# Substitutions in a minibinder against acetoacetate decarboxylase

A tyrosine, set beside a phenylalanine in a loop, marks the site considered here on acetoacetate decarboxylase from an Anaerolineales bacterium. Proline-containing loops and short helical stretches surround it. The binder has 70 residues and meets the site with two helices. All structures and binding effects are computational predictions, with no experimental measurement behind them.

Target sequence: MTITTTIAAMKTALQSINPTPQSAPAAVYAFPADIDSIAYNNDMVFEVMPEPVIVVSEYIAGEQVASRVGAVDVLTWEMEVLIFLAPGFYKDAHAAAAVEALMPGWLSGYNAVLRANKRLGGEIIAFGNVDGTGQLFRVPRKGHMSWNGKEYWGIPILQPVSTVIT

Starting binder: SKKKRYLKILERLLKKLDKAVKKFFKYLVKAYGSGSFSDEEKENIKAYIGYISLLMFNIIFVLEKIEEAQ

Predicted complex (target, then binder):
């Protein structure tokens, strides 16, 4: 298991997200593995945004913690899951309110993906803490995101995971 | 051709808007039966309105881009 293969497995799992009343996202990307596809779409903001887009990456500012659980070495780290819902250059209060209104459905859909993929095809030991305590994931700031020098409305998710070090 | 791509995006957005409005009205008819809305129903109504609003925002944006692409 590697960080790269774990992110790829999360990309695959998130393709099944069902965030009622919206439809599934137009695309789910793994960063940096899908950099060419992401770069192509960044020049056409509306093509990225006409339907929701998700980008999964390693959260670089997050802590990586190596530990030993029984006979197994474990790496605890965080994925960053960015759900892009609308371009942010239009600073209309209605766009902000619309994203806030859609957040419960997106988070419910996201949670259902986690419950259906608890081991992420064997890439992880667990989402959240290894012992199952505390939050499964967190939303560090609501509504406003930046990506590649542009602003978007959406939902940033920080997802702790534990993987076996190999 | 940027204009052609935006016209295809516009067509897709209009179909999604039609579908979203129809689903919203069906939901409202079903939920109104009790004479008031539960908290869950209010959250669902907000979500439908949010989605429809984003679709309308995106349609306006695409129309502006089509005008610019002359």
């Amino acid at each position: 298991m590697t960080i790269t293969t774990t992110i790829a497995a999360m990309k695959t799992a998130l393709q099944s997200i069902n965030p009622t009343p919206q439809s599934a996202p137009a695309a789910v990307y793994a960063f940096p593995a899908d950099i060419d596809s992401i770069a192509y779409n960044n020049d056409m903001v509306f093509e990225v945004m006409p339907e929701p887009v998700i980008v999964v990456s390693e959260y670089i500012a997050g802590e990586q913690v190596a530990s030993r659980v029984g006979a197994v070495d474990v790496l605890t780290w965080e994925m960053e899951v960015l759900i892009f819902l609308a371009p942010g250059f239009y600073k209309d209060a209605h766009a902000a309110a619309a994203v806030e209104a859609l957040m419960p459905g997106w988070l419910s859909g996201y949670n259902a993906v986690l419950r259906a993929n608890k081991r992420l095809g064997g890439e992880i030991i667990a989402f959240g803490n290894v012992d199952g305590t505390g939050q499964l994931f967190r939303v560090p700031r609501k509504g406003h995101m930046s990506w590649n020098g542009k602003e978007y409305w959406g939902i940033p998710i920080l997802q702790p995971v534990s993987t076996v070090i190999t | 051709s940027k204009k052609k791509r935006y016209l295809k995006i516009l067509e897709r957005l209009l179909k999604k808007l039609d579908k979203a409005v129809k689903k919203f009205f069906k939901y409202l008819v079903k939920a109104y039966g009790s004479g008031s809305f539960s908290d869950e129903e209010k959250e669902n109504i907000k979500a439908y309105i949010g989605y429809i609003s984003l679709l309308m925002f995106n349609i306006i944006f695409v129309l502006e881009k089509i005008e610019e692409a002359q």

Each variant is built on, and compared with, the baseline, meaning the best design so far. Substitutions always refer to the binder.

## F57I

Binder Phe57, in the second helix, rests against target Tyr90. In the presence of F57I, predicted binding appears unaffected, and the baseline stands. Isoleucine meets target His94 and Ala95 instead, while binder Tyr6 and Phe61 reach target Val48. The new contacts may offset the lost one.

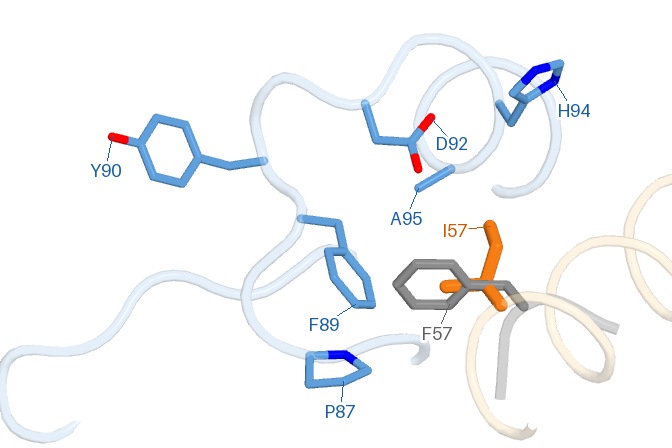
F57I near target Tyr90, His94 and Ala95, with the old side chain gray, the new one orange and target residues blue. These views use one predicted model apiece and draw its polar contacts as dashes; the text follows the consensus of the predictions, so the two can differ.

## Y48L

Binder Tyr48, also in the second helix, lies against target Pro21. Y48L moves predicted binding in neither direction and is not kept. Leucine still touches the proline, suggesting that an aliphatic group can serve in this background.

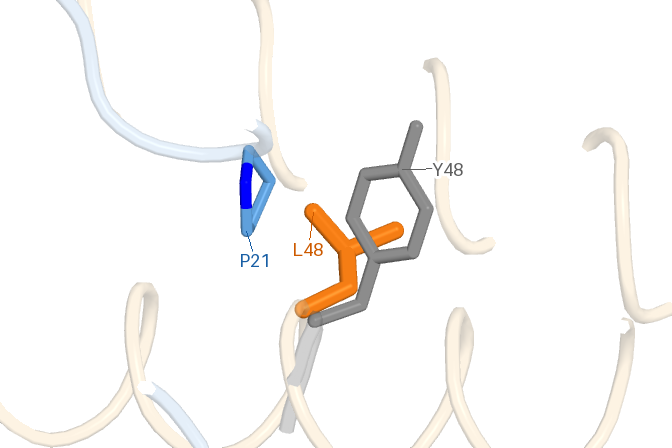
Y48L beside target Pro21.

## E41D

Binder Glu41, in the second helix, has no stable target contact. Variant E41D behaves as an improved binder in the prediction and becomes the baseline. Aspartate makes no stable contact either. Binder Tyr6 and Phe61 gain contact with target Val48, but they also do so with F57I, so the contacts leave the gain unexplained.

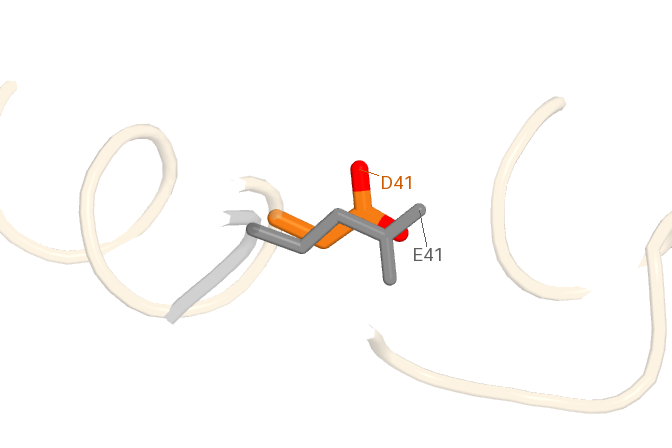
E41D, with no target residue near enough to draw.

## Y48L in the Asp41 background

The same replacement of binder Tyr48, which lies against target Pro21, is now made on the new baseline. In this model, Y48L appears to leave the binder worse at binding, and tyrosine stays. Leucine retains Pro21, but binder Tyr6 loses target Val48. Tolerance for leucine seems to depend on the background.

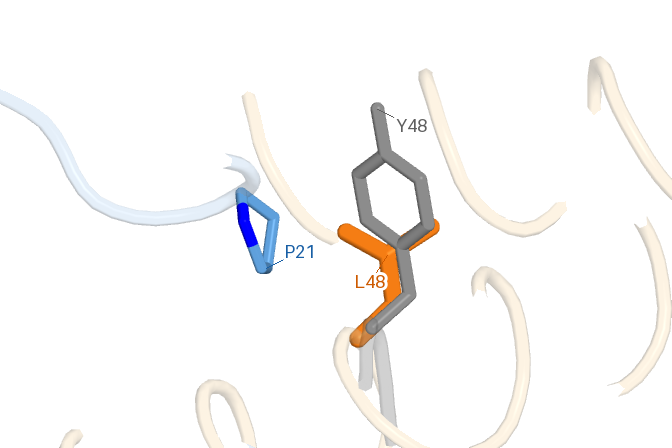
Y48L in the Asp41 background, beside target Pro21.

## K16F

Binder Lys16, in the first helix, hydrogen-bonds to target Ser23 and forms a salt bridge with target Glu51. With K16F, predicted binding appears diminished, and lysine is retained. Phenylalanine still touches Glu51 but offers neither a charge nor a hydrogen-bond donor, which probably accounts for the loss.

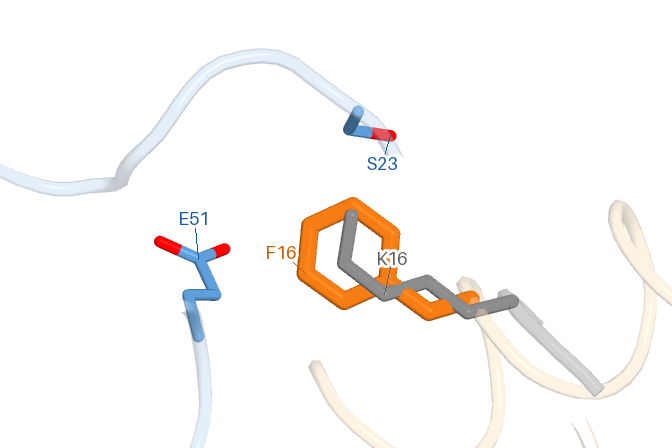
K16F near target Ser23 and Glu51.

## Y51N

Binder Tyr51, in the second helix, covers target Pro21 and Gln22. Y51N shifts predicted binding upward and joins the baseline. Asparagine gives up Pro21 but stays against Gln22 and hydrogen-bonds to it, while binder Phe61 loses target Glu47. A compact amide seems to suit the glutamine better than a bulky ring does.

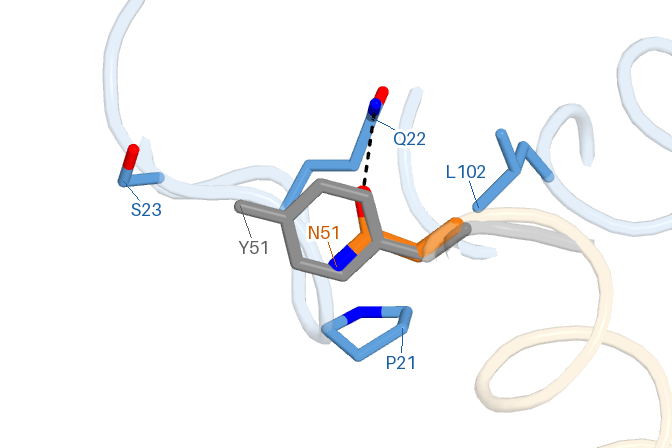
Y51N among target Pro21, Gln22, Ser23 and Leu102.

## Y48S

Serine replaces binder Tyr48, whose ring contacts target Pro21. Variant Y48S is predicted to be a compromised binder and is dropped. Serine only grazes the proline. Together with the mixed results for leucine, this suggests that a large side chain covers Pro21 most reliably.

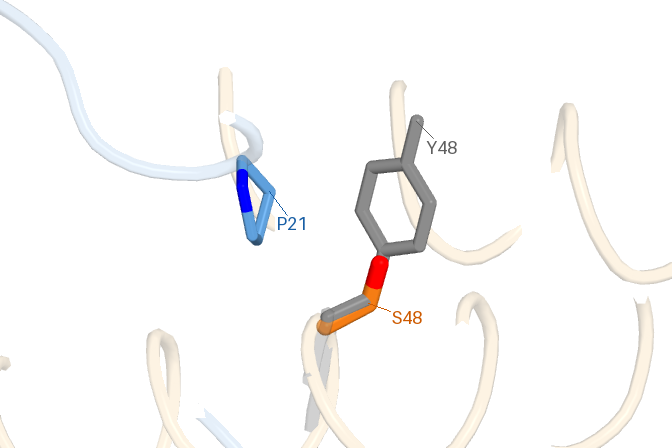
Y48S beside target Pro21.

## A47Y

Binder Ala47, in the second helix, also sits against target Pro21. In this model, A47Y leaves the binder far worse at binding, so alanine stays. The complex cannot be placed with confidence, and no new contacts can be assigned. A space that fits a methyl group may be too tight for a ring.

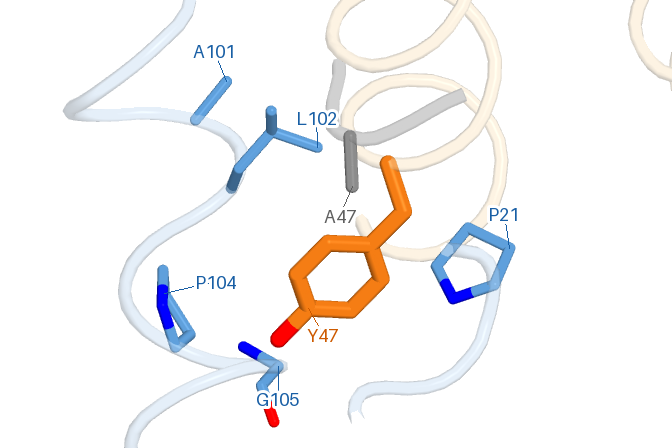
A47Y near target Pro21, Ala101, Leu102 and Pro104.

## F61K

Binder Phe61, late in the second helix, contacts target Val48 and Phe89. Predicted binding appears unaffected by F61K, which is not adopted. Lysine keeps Phe89, presumably through its aliphatic stem, but loses Val48, and binder Lys16 loses its hydrogen bond to target Ser23. A ring seems dispensable at position 61.

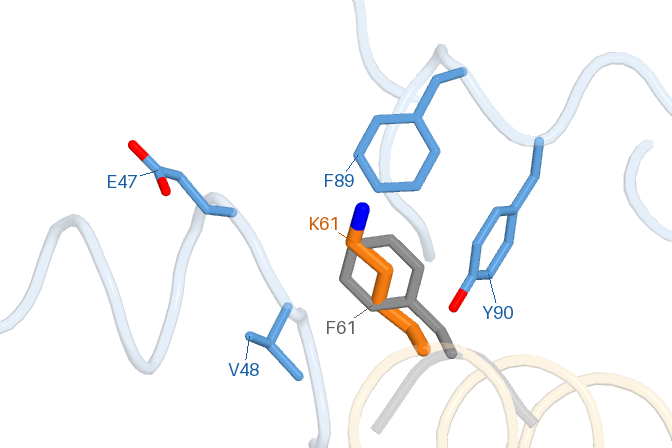
F61K near target Val48 and Phe89.

## F61I

Isoleucine now replaces binder Phe61 against target Val48 and Phe89. For F61I, the computed binding shows no clear shift, and the baseline is unchanged. Isoleucine keeps both partners and adds target Tyr90, while binder Ile9 reaches target Met44. Additional contacts evidently need not improve the prediction.

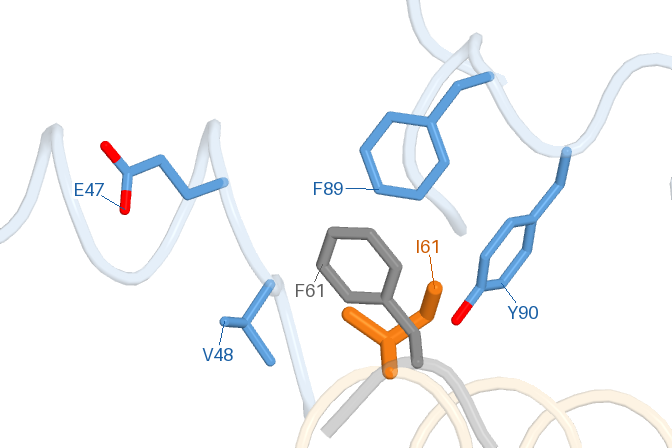
F61I near target Val48, Phe89 and Tyr90.

## A47I

Isoleucine takes the place of binder Ala47, next to target Pro21. Variant A47I is modelled as a severely compromised binder and is discarded. As with tyrosine, no reliable binding arrangement emerges. Since aromatic and branched replacements fare alike, excess bulk is the likely cause.

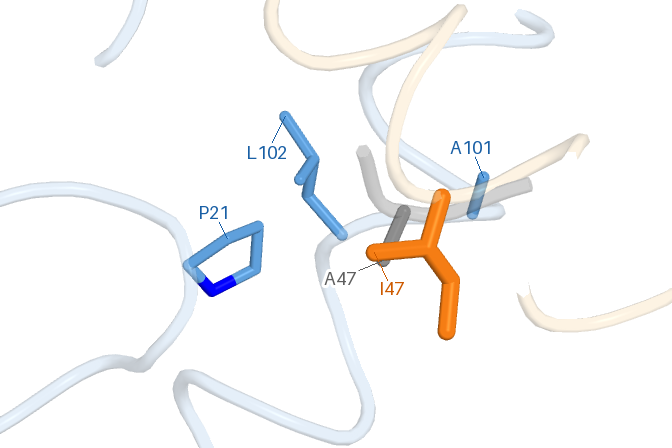
A47I near target Pro21, Ala101 and Leu102.

## F61M and K65N

Binder Phe61 touches target Val48 and Phe89, while binder Lys65, a turn further along, has no stable partner. In this model, F61M with K65N leaves binding no better or worse, and neither is kept. Met61 meets target Phe89 and Tyr90, and Asn65 picks up Val48. Elsewhere, binder Arg5 and Leu13 gain contacts while Lys16 and Phe57 lose some, so the changes may cancel.

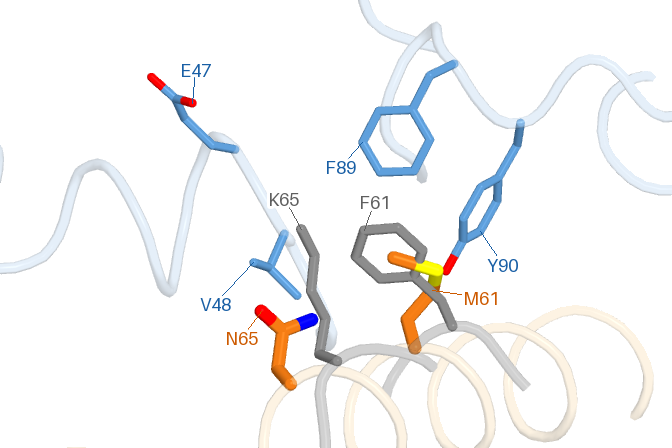
F61M and K65N near target Val48, Phe89 and Tyr90.

## S53I

Binder Ser53, midway along the second helix, makes no lasting target contact. In the presence of S53I, predicted binding appears enhanced, and the substitution is carried forward. Isoleucine settles against target His94 and Ala98, and binder Leu54 gains target Val99. The larger nonpolar side chain probably covers helical surface that serine could not reach.

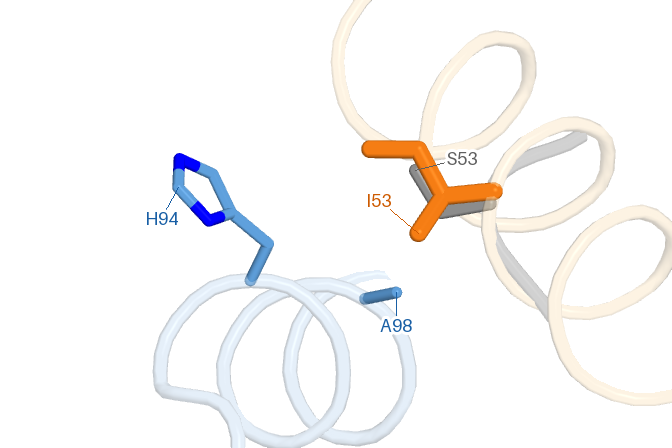
S53I against target His94 and Ala98.

## Y32F and F61Q

Binder Tyr32, in the first helix, has no stable target contact, whereas binder Phe61 lies against target Val48 and Phe89. Y32F with F61Q moves predicted binding upward, and both enter the baseline. Phe32 also lacks a partner, and Gln61 keeps only Phe89. These contacts do not explain the gain, and neither substitution can be credited alone.

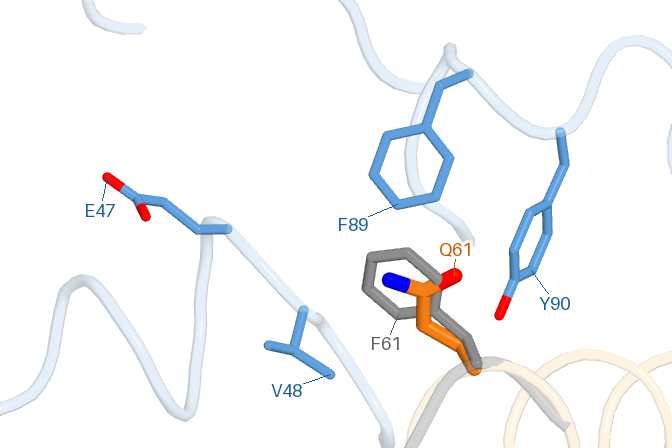
F61Q near target Val48, Phe89 and Tyr90.

## G50E

Binder Gly50, in the second helix, only brushes target Ala98 and Leu102. Variant G50E is computed to be a weaker binder, so glycine remains. Glutamate reaches target Ala97, Ala98 and Ala101, none of which complements its charge. Binder Ile53 loses Ala98, Leu54 loses target Val99, and Phe57 loses a backbone hydrogen bond to target Tyr90. The added side chain may push the helices apart.

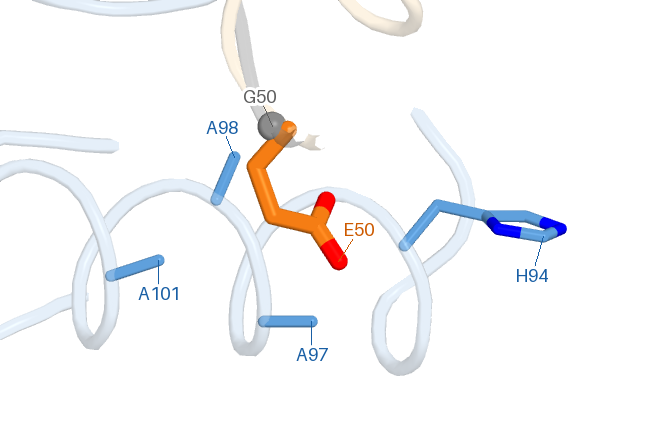
G50E near target Ala97, Ala98 and Ala101.

## L54I and V62A

In the binder's second helix, Leu54 contacts target Tyr90 and Val99, and Val62 contacts target Pro50. In this model, L54I with V62A leaves binding much worse, and both are rejected. Ile54 touches target Ala98 instead, and Ala62 merely skims target Val48. First-helix contacts also shift, with binder Lys2 and Tyr6 losing target Met44. This variant alone cannot apportion the loss.

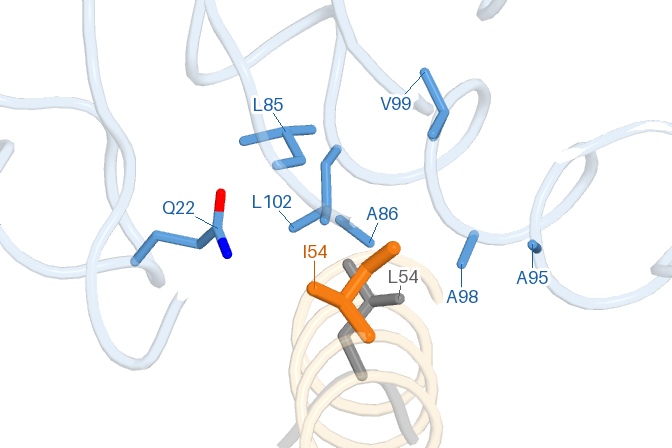
L54I near target Ala95, Ala98, Val99 and Leu102.

## V62A

Alanine replaces binder Val62, the partner of target Pro50, with Leu54 left intact. With V62A alone, predicted binding appears greatly diminished, and valine is retained. Alanine has no stable contact. Binder Asn58 loses both its packing and its hydrogen bond with Pro50, bonding to the backbone of target Met49 instead. Valine's bulk probably helps seat this loop, and its removal could explain much of the double variant's loss.

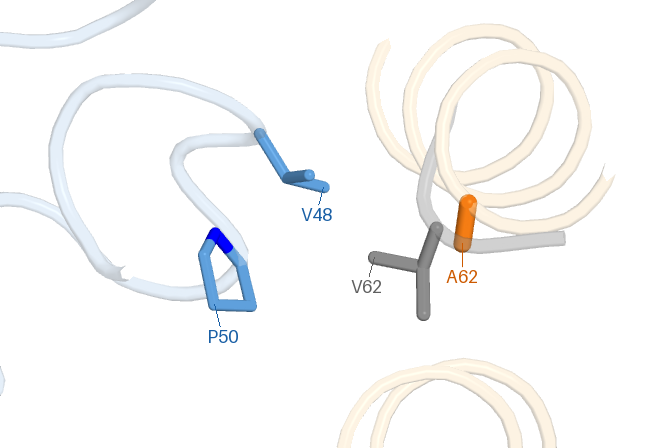
V62A near target Val48 and Pro50.

## L54I

Isoleucine replaces binder Leu54, which touches target Tyr90 and Val99, with Val62 left intact. L54I shifts predicted binding downward, though less than V62A does, and is not kept. Isoleucine holds Val99 and adds target Ala98 but loses Tyr90, while binder Ile53 loses target His94. Branching nearer the backbone seems to fit less well here, despite the identical size.

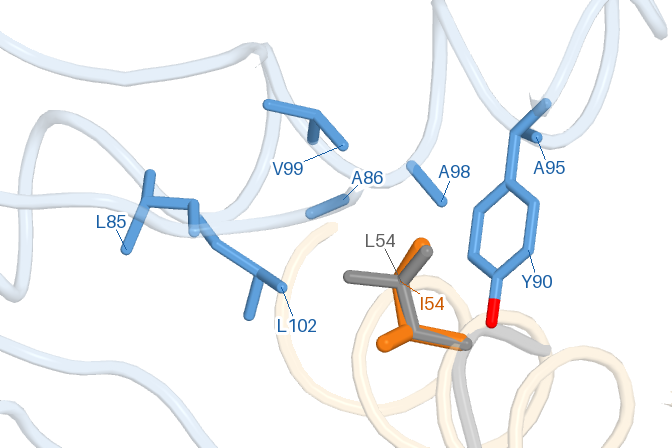
L54I among target Tyr90, Ala98, Val99 and Leu102.

## The resulting design

The best design carries Y32F, E41D, Y51N, S53I and F61Q. It is predicted to bind far better than the starting binder, with a confidently modelled interface.

Final binder: SKKKRYLKILERLLKKLDKAVKKFFKYLVKAFGSGSFSDEDKENIKAYIGNIILLMFNIIQVLEKIEEAQ

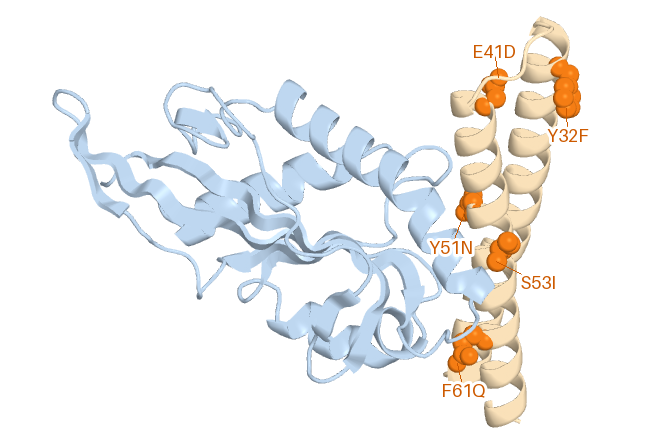
The final complex, with the target pale blue, the binder pale orange and the substituted side chains as orange spheres.

## What the predictions favor

The binder's second helix carries much of the interface. At target Pro21, the predictions favor a small Ala47 beside a large Tyr48, with the amide of Asn51 bonding to target Gln22. Along the target helix from His94 to Val99, they favor nonpolar Ile53 and Leu54 from the binder, and glycine over glutamate at position 50.

Binder Val62 supplies nonpolar bulk against target Pro50. Binder Asn58, never varied, hydrogen-bonds to that proline's backbone and to target Tyr90, which binder Leu54 and Phe57 also contact. In the first helix, the predictions favor a positive Lys16 facing target Glu51, and the final model adds Arg12 there and places Tyr6 and Ile9 against target Met44. Binder position 61, beside target Phe89, accepts varied chemistry.

The largest predicted penalties come from enlarging binder Ala47 or shrinking Val62. Phenylalanine at binder position 16, serine at 48 and isoleucine at 54 are also disfavored, and leucine at 48 is unreliable.